Scientist: The target is the flagellar protein FliJ from Enterococcus: MRRLEEIQTEERQLYSKEEALDSEANQVRRIKETYDQHLYEAKHFFDAICYQFHKNEQGNVYRALFDEFSQKSRQVMNELEKDEEELRRQKRKLSNQLEDIGYEKRKLLAEEENKT

The starting minibinder is: PETPAEREARELLEEFRRAVEESEPPDGPYPAERYAADEAVFEAFNDIIRFFAEEGITNPELIRDFLQAMIDLLEERFRSLKRNRRRRRRRER

The two are predicted to dock like this:
């Protein structure tokens, strides 16, 4: 059995880690929104180019490049989604640790009260 | 022979490619430096889009070079994001 001071110190450390994790998750979300916005603008530019030259011999070249752009855009967005999923996993793990420490704290407080 | 607008478009493309090269930082989690570097690259990217639209650039070589530059950026960012996640996972261990 640990003393209440040790448990309360660990609990404060876990809450501090939770705050840092939330901050990082917010940063990833903002970056993902930035990419989504800019890639949307780029898609419209590529669409206009492909439409303008669809009957031109260069149109086949631009269409191929646009297809590649679309594939790479999806790859980048998928990587950002994986980062968000990883942060959610870490948050769940931390939430479980906070539940465990909270239970241990309540148990120790009940034991202290019974001693009086 | 390039027009003045086409010369400026080429200069913007060279600046963009340089910005992509210089914006590949080694880092851990998502630090502010990574976010700022990505914003600078996208700002340059959007400036080129607006310039091409405003000047009506139709030079086939410049259009193809810009499309390829955009693809190269995304491939670099794809690789960079994978490296960053691997570094983050190693630090957890």
């Amino acid at each position: 059995m640990r003393r209440l001071e040790e448990i309360q110190t660990e609990e404060r450390q876990l809450y501090s880690k939770e705050e840092a994790l939330d901050s990082e998750a917010n940063q990833v979300r903002r970056i993902k929104e930035t990419y989504d916005q800019h890639l949307y603008e780029a898609k419209h530019f590529f669409d206009a180019i492909c439409y303008q030259f669809h009957k031109n011999e260069q149109g086949n070249v631009y269409r191929a490049l646009f297809d590649e752009f679309s594939q790479k855009s999806r790859q980048v967005m998928n990587e950002l989604e994986k980062d968000e999923e990883e942060l959610r996993r870490q948050k769940r793990k931390l939430s479980n640790q906070l539940e465990d420490i909270g239970y241990e704290k309540r148990k120790l407080l009940a034991e202290e009260e019974n001693k009086t | 022979p390039e027009t003045p607008a086409e010369r400026e478009a080429r200069e913007l493309l060279e600046e963009f490619r340089r910005a992509v090269e210089e914006s590949e930082p080694p880092d851990g989690p998502y630090p502010a430096e990574r976010y700022a570097a990505d914003e600078a690259v996208f700002e340059a990217f959007n400036d080129i889009i607006r310039f091409f639209a405003e000047e009506g650039i139709t030079n086939p070589e410049l259009i193809r070079d810009f499309l390829q530059a955009m693809i190269d950026l995304l491939e670099e960012r794809f690789r960079s994001l994978k490296r960053n996640r691997r570094r983050r996972r190693r630090r957890e261990r």

Where do they meet?

Colleague: Binder helices 2 and 3 lie along the target's helices, covering a hydrophobic stretch around target F45, F46 and F69 and a charged patch around E79 and D83. All structures and effects on affinity here are computed, not measured.

Scientist: Changes always name binder residues, and their partners are the target's. The first trial is Y30K/D38M/L67S/F78K. Y30 touches V28, I31 and D83; D38 bonds to Y35; L67 contacts F46, Y62 and L65; F78 meets Q75 and E79.

Colleague: The set is predicted to be neutral. Binder K30 loses steady contact and S67 leaves Y62, but M38 retains Y35 and K78 hydrogen-bonds to Q75, perhaps compensating.

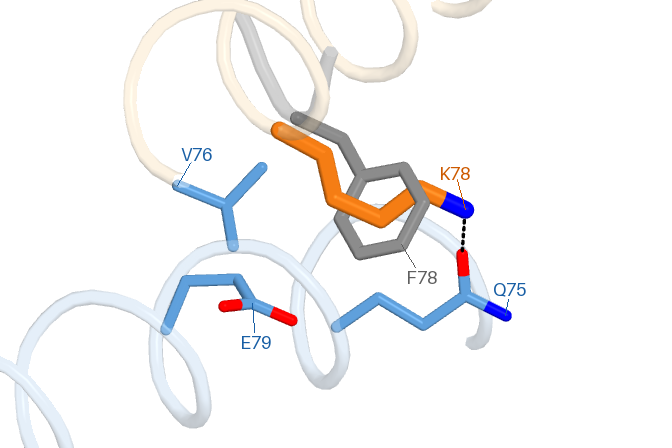
F78K near target Q75, V76 and E79, with the old side chain gray, the new one orange and target residues blue. Each close-up shows one of several predicted models, with close polar atoms joined by dashes; the text goes by what most predictions agree on, which may be fewer bonds.

Scientist: What about E75Q/R85S? E75 forms a salt bridge with K72, and R85 with E79 and D83.

Colleague: Affinity is expected to hold steady. Both replacements only graze those partners, so these salt bridges seem dispensable.

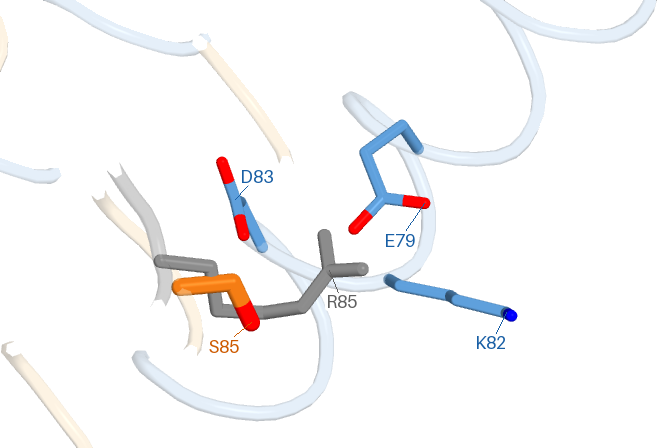
R85S beside target E79, K82 and D83.

Scientist: And Y30N/D38N/F78Y/E92D? Three of these positions are familiar, and E92 contacts R89 and Q90.

Colleague: Again, predicted to be neutral. Binder N38 and Y78 keep their partners, while N30 and D92 largely let go, suggesting that the interface's ends matter little.

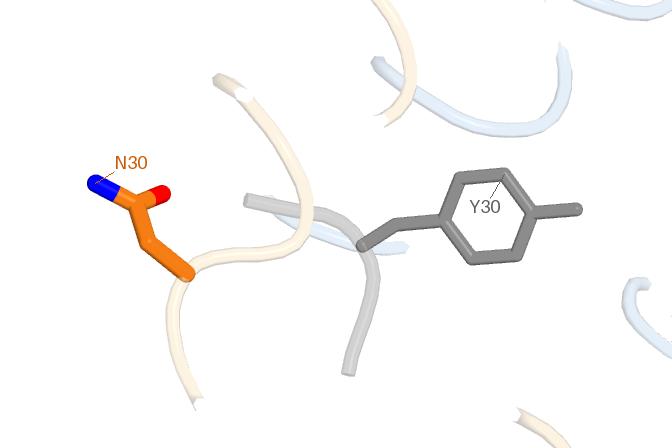
Y30N, with the old binder laid onto the new pose and no target residue close enough to draw.

Scientist: In N46F/I71M, N46 hydrogen-bonds to H38, and I71 rests against L65, E68 and F69.

Colleague: That is expected to reduce affinity sharply. Binder F46 touches H38 without the bond, and M71 trades L65 for K72. Binder M70 and L74 also lose hydrophobic partners, so the central packing may be disturbed by either change.

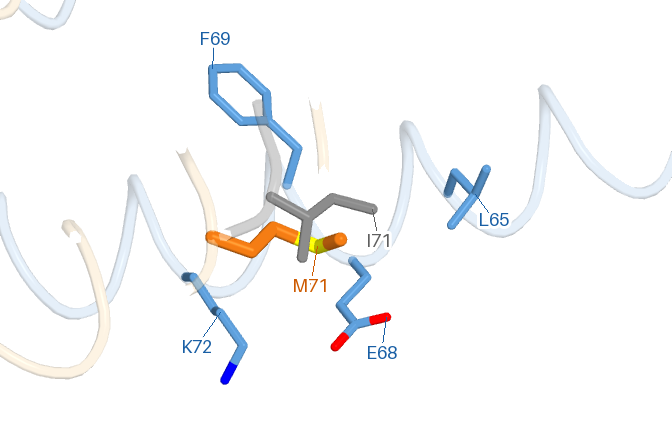
I71M among target L65, E68, F69 and K72.

Scientist: How does R64M/L74V fare? R64 skims the region around Y62, while L74 reaches L39, F69, K72, S73 and V76.

Colleague: It is expected to hurt badly. Binder M64 gains packing, but V74 keeps only F69 and K72. Valine may be too short to span the gap to target L39.

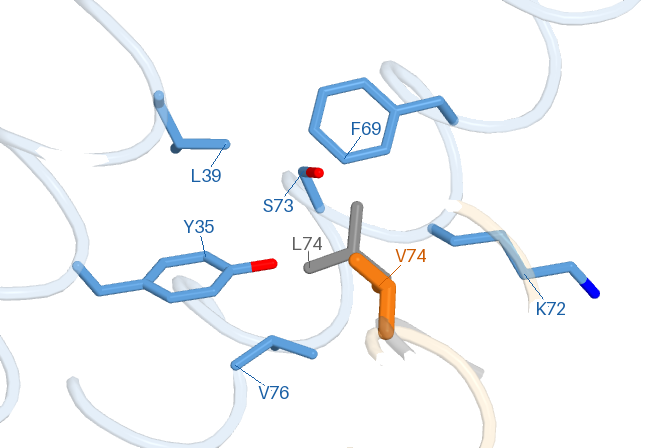
L74V with target Y35, L39, F69, K72, S73 and V76.

Scientist: Take F42M/R64N/L67V/F78W, where F42 lies against Y35 and H38, and the others start as before.

Colleague: No real shift is predicted. Binder M42 keeps H38, N64 touches L65, V67 holds F46 and L65, and W78 retains both partners. Tolerance at 64 points toward L74V as the previous trial's problem.

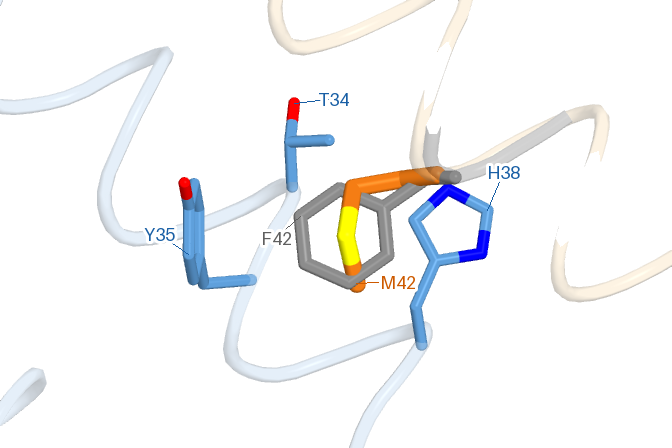
F42M near target T34, Y35 and H38.

Scientist: What of P60R/I71M/L74A/R85Q? P60 contacts Q58 and Y62, I71 and L74 share F69, and R85 pairs with the acidic patch.

Colleague: The combination is predicted to be strongly deleterious. The binder cannot be placed reliably, so there are no contacts to interpret. Altering both 71 and 74 is a plausible cause.

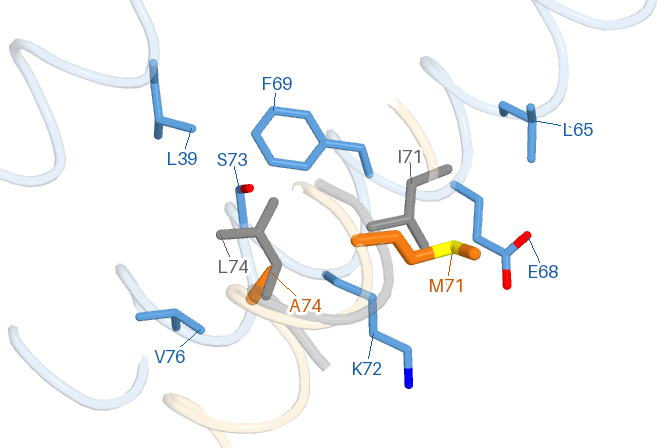
L74A and I71M with target L39, L65, E68, F69, K72, S73 and V76.

Scientist: E75L/R85Y revisits the salt bridges to K72, E79 and D83.

Colleague: Here the change is expected to reduce affinity greatly. Binder L75 has no stable partner, and Y85 only brushes E24 and Q90. Since E75Q/R85S is tolerated, lost charge alone cannot explain it; greasy or bulky replacements may suit these polar surroundings poorly.

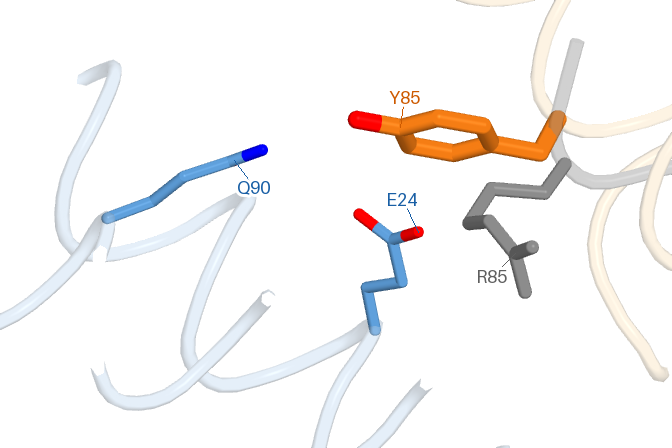
R85Y near target E24 and Q90, with the old binder laid onto the new pose.

Scientist: And Y30F/E92K? Y30 hydrogen-bonds to D83, and E92 pairs with R89.

Colleague: It is predicted to be neutral. Binder F30 settles against E24, V28, D83 and L87, and K92 touches Q90. Neither original polar interaction appears necessary.

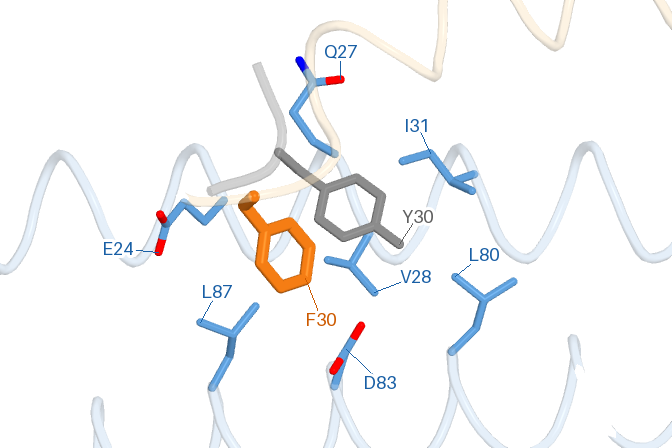
Y30F among target E24, Q27, V28, I31, L80, D83 and L87.

Scientist: In P60E/L67M, P60 sits by Q58 and Y62, and L67 by F46, Y62 and L65.

Colleague: This is expected to enhance affinity and becomes the current lead. Binder E60 hydrogen-bonds to N56 and Y62 and touches F53. M67 adds target I49, and binder R64 now bonds to Y62. New polar bonds and methionine's flexible reach could both contribute.

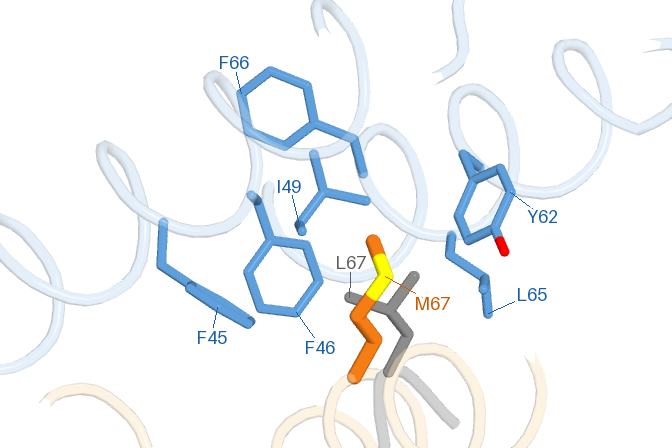
L67M with target F45, F46, I49, Y62, L65 and F66.

Scientist: On that lead comes Y35F/F52V/F78I/E92H. Binder Y35 contacts R30 and I31, F52 grazes F45, F78 meets Q75 and E79, and E92 bonds to Q90 near acidic E86.

Colleague: The set is predicted to be beneficial, so all four join the current lead. Binder F35 keeps its partners, V52 nestles against F45, and I78 contacts K72, Q75 and V76. H92 barely engages but removes a like-charge pairing. Closer packing may help, though no single change can take credit.

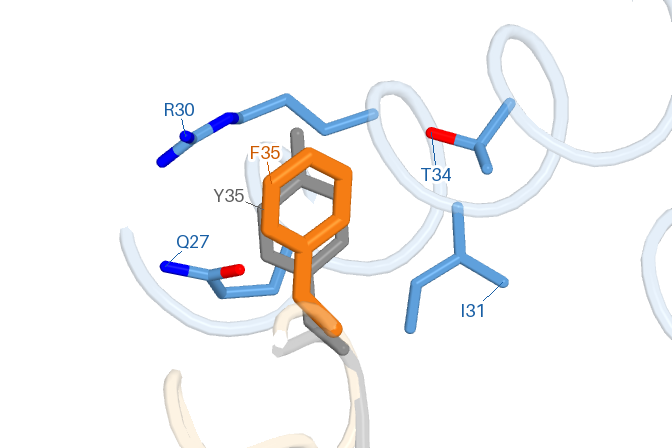
Y35F beside target Q27, R30, I31 and T34.

Scientist: What about M67F/I71V? M67 touches F46, I49, Y62 and L65, and I71 shares L65.

Colleague: That is expected to hurt. Binder F67 adds F66, but V71 loses L65, and binder E60 bonds to Y62 through backbone instead of side chain. The rigid ring may shift the fit. Losing the 71–L65 contact is insufficient explanation, since neutral trials lose it too.

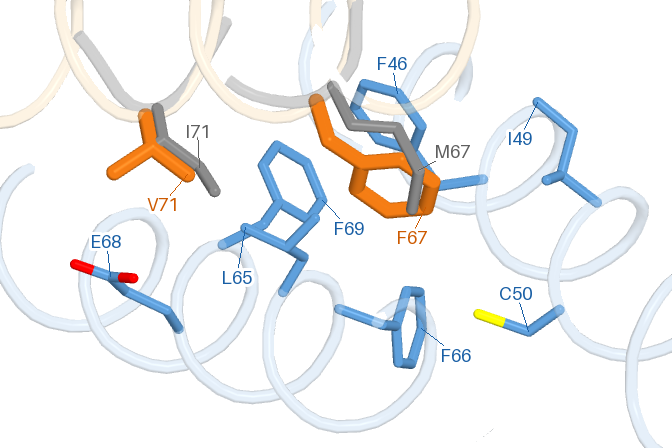
M67F and I71V with target F46, I49, C50, L65, F66, E68 and F69.

Scientist: Consider I71L/L74Y/K82Q/R85K. I71 and L74 flank F69, while binder K82 and R85 contact E79.

Colleague: It is expected to reduce affinity. Binder Y74 touches more residues and bonds to H38, but binder N46 loses its own H38 bond. L71 leaves L65, Q82 loosens, and K85 loses D83. Tyrosine may be too large here, despite its added contacts.

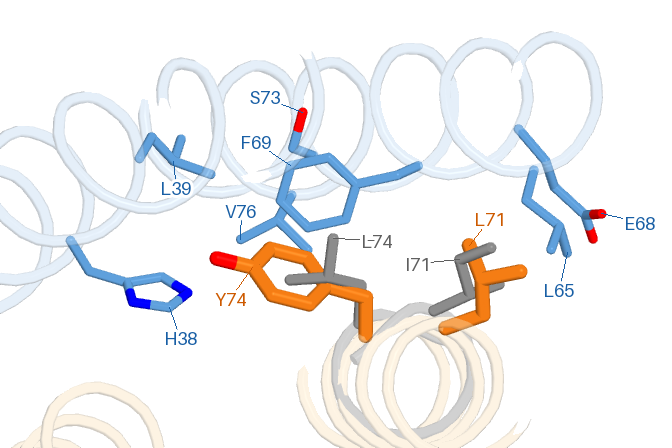
L74Y and I71L with target H38, L39, L65, E68, F69, S73 and V76.

Scientist: And E39L/I63L/I78F/K82R? E39 bonds to H38, I63 touches I49, I78 contacts K72, Q75 and V76, and K82 meets E79.

Colleague: These are predicted to be neutral. Binder L39 loses the bond, L63 adds F53, and F78 and R82 both touch E79. Restoring phenylalanine without evident cost suggests that I78 is not essential.

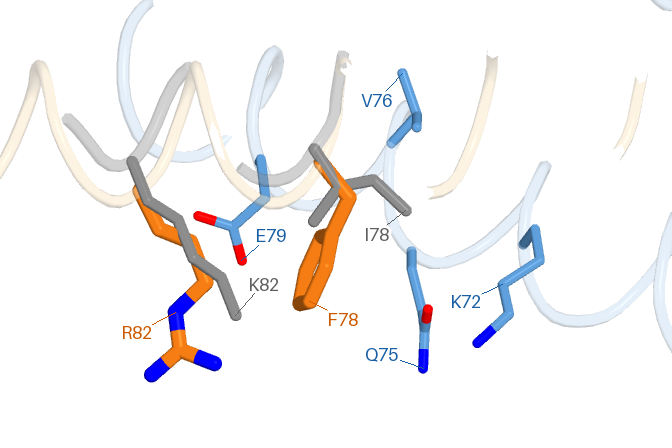
I78F and K82R near target K72, Q75, V76 and E79.

Scientist: In I49E/M70F, binder I49 lies on target F45, and M70 on F46 and F69.

Colleague: Little difference is predicted. Binder F70 adds L39 and A42, while E49 keeps F45 but approaches acidic E41. Extra packing and repulsion might cancel.

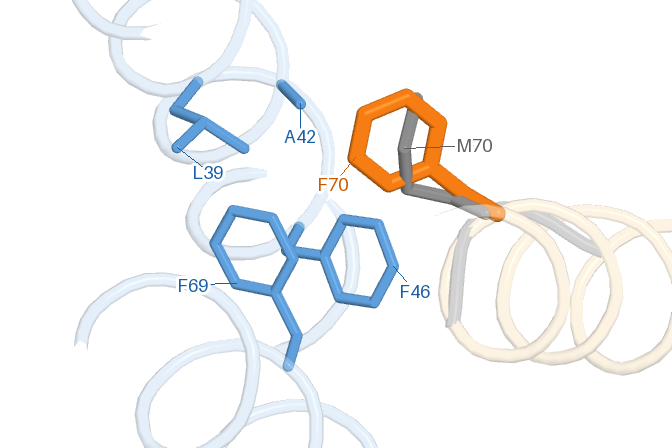
M70F among target L39, A42, F46 and F69.

Scientist: How about F42I/I78A? F42 now covers Y35, H38 and L39, and I78 reaches K72, Q75 and V76.

Colleague: The pair is predicted to be deleterious. Binder I42 loses L39, A78 loses K72, and binder E75's salt bridge disappears. Both positions accept other long side chains, so shrinking them probably leaves gaps.

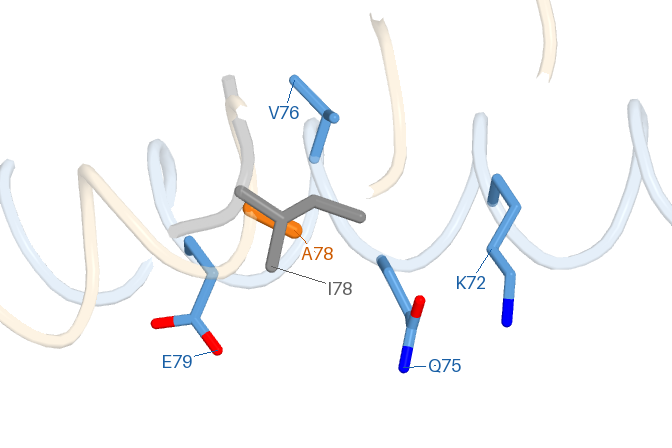
I78A with target K72, Q75, V76 and E79.

Scientist: What of F42I/E43T/M70K/L74V? F42 and L74 share L39, E43 grazes H38, and M70 contacts F46 and F69.

Colleague: It is expected to hurt severely. Binder I42 and V74 both lose L39, and T43 makes no lasting contact. K70 bonds to H38 but brings charge beside two phenylalanines, which is probably costly.

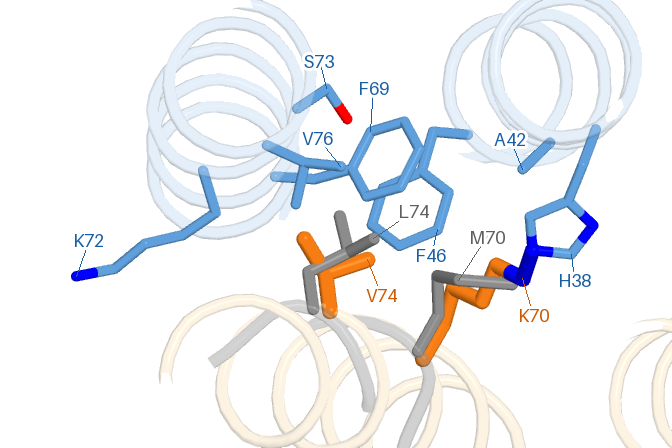
L74V and M70K with target H38, A42, F46, F69, K72, S73 and V76.

Scientist: Which design comes out best overall?

Colleague: The one carrying Y35F/F52V/P60E/L67M/F78I/E92H, which has a confidently modelled interface and is expected to enhance affinity over the start: PETPAEREARELLEEFRRAVEESEPPDGPYPAERFAADEAVFEAFNDIIRFVAEEGITNEELIRDFMQAMIDLLEERIRSLKRNRRRRRRRHR

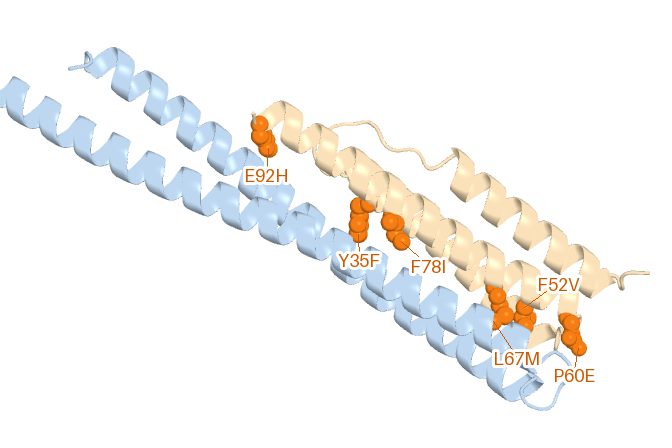
The final complex, with the target pale blue, the binder pale orange and side chains that differ from the start as orange spheres.

Scientist: So what does this target want?

Colleague: The predictions favor a closely fitted hydrophobic center over target L39, F46, L65 and F69. Keep binder I71 and L74, since every trial replacing either is expected to hurt, though always alongside other changes. Position 70 suits methionine or phenylalanine, as does 42. The pair E60/M67 serves the region around target Y62, and N46 supplies a hydrogen bond to H38. Binder positions 30, 38 and 92 are permissive, and 78 accepts varied side chains larger than alanine. Avoid shrinking or enlarging 74, putting charge at 70, or placing hydrophobic residues at both 75 and 85.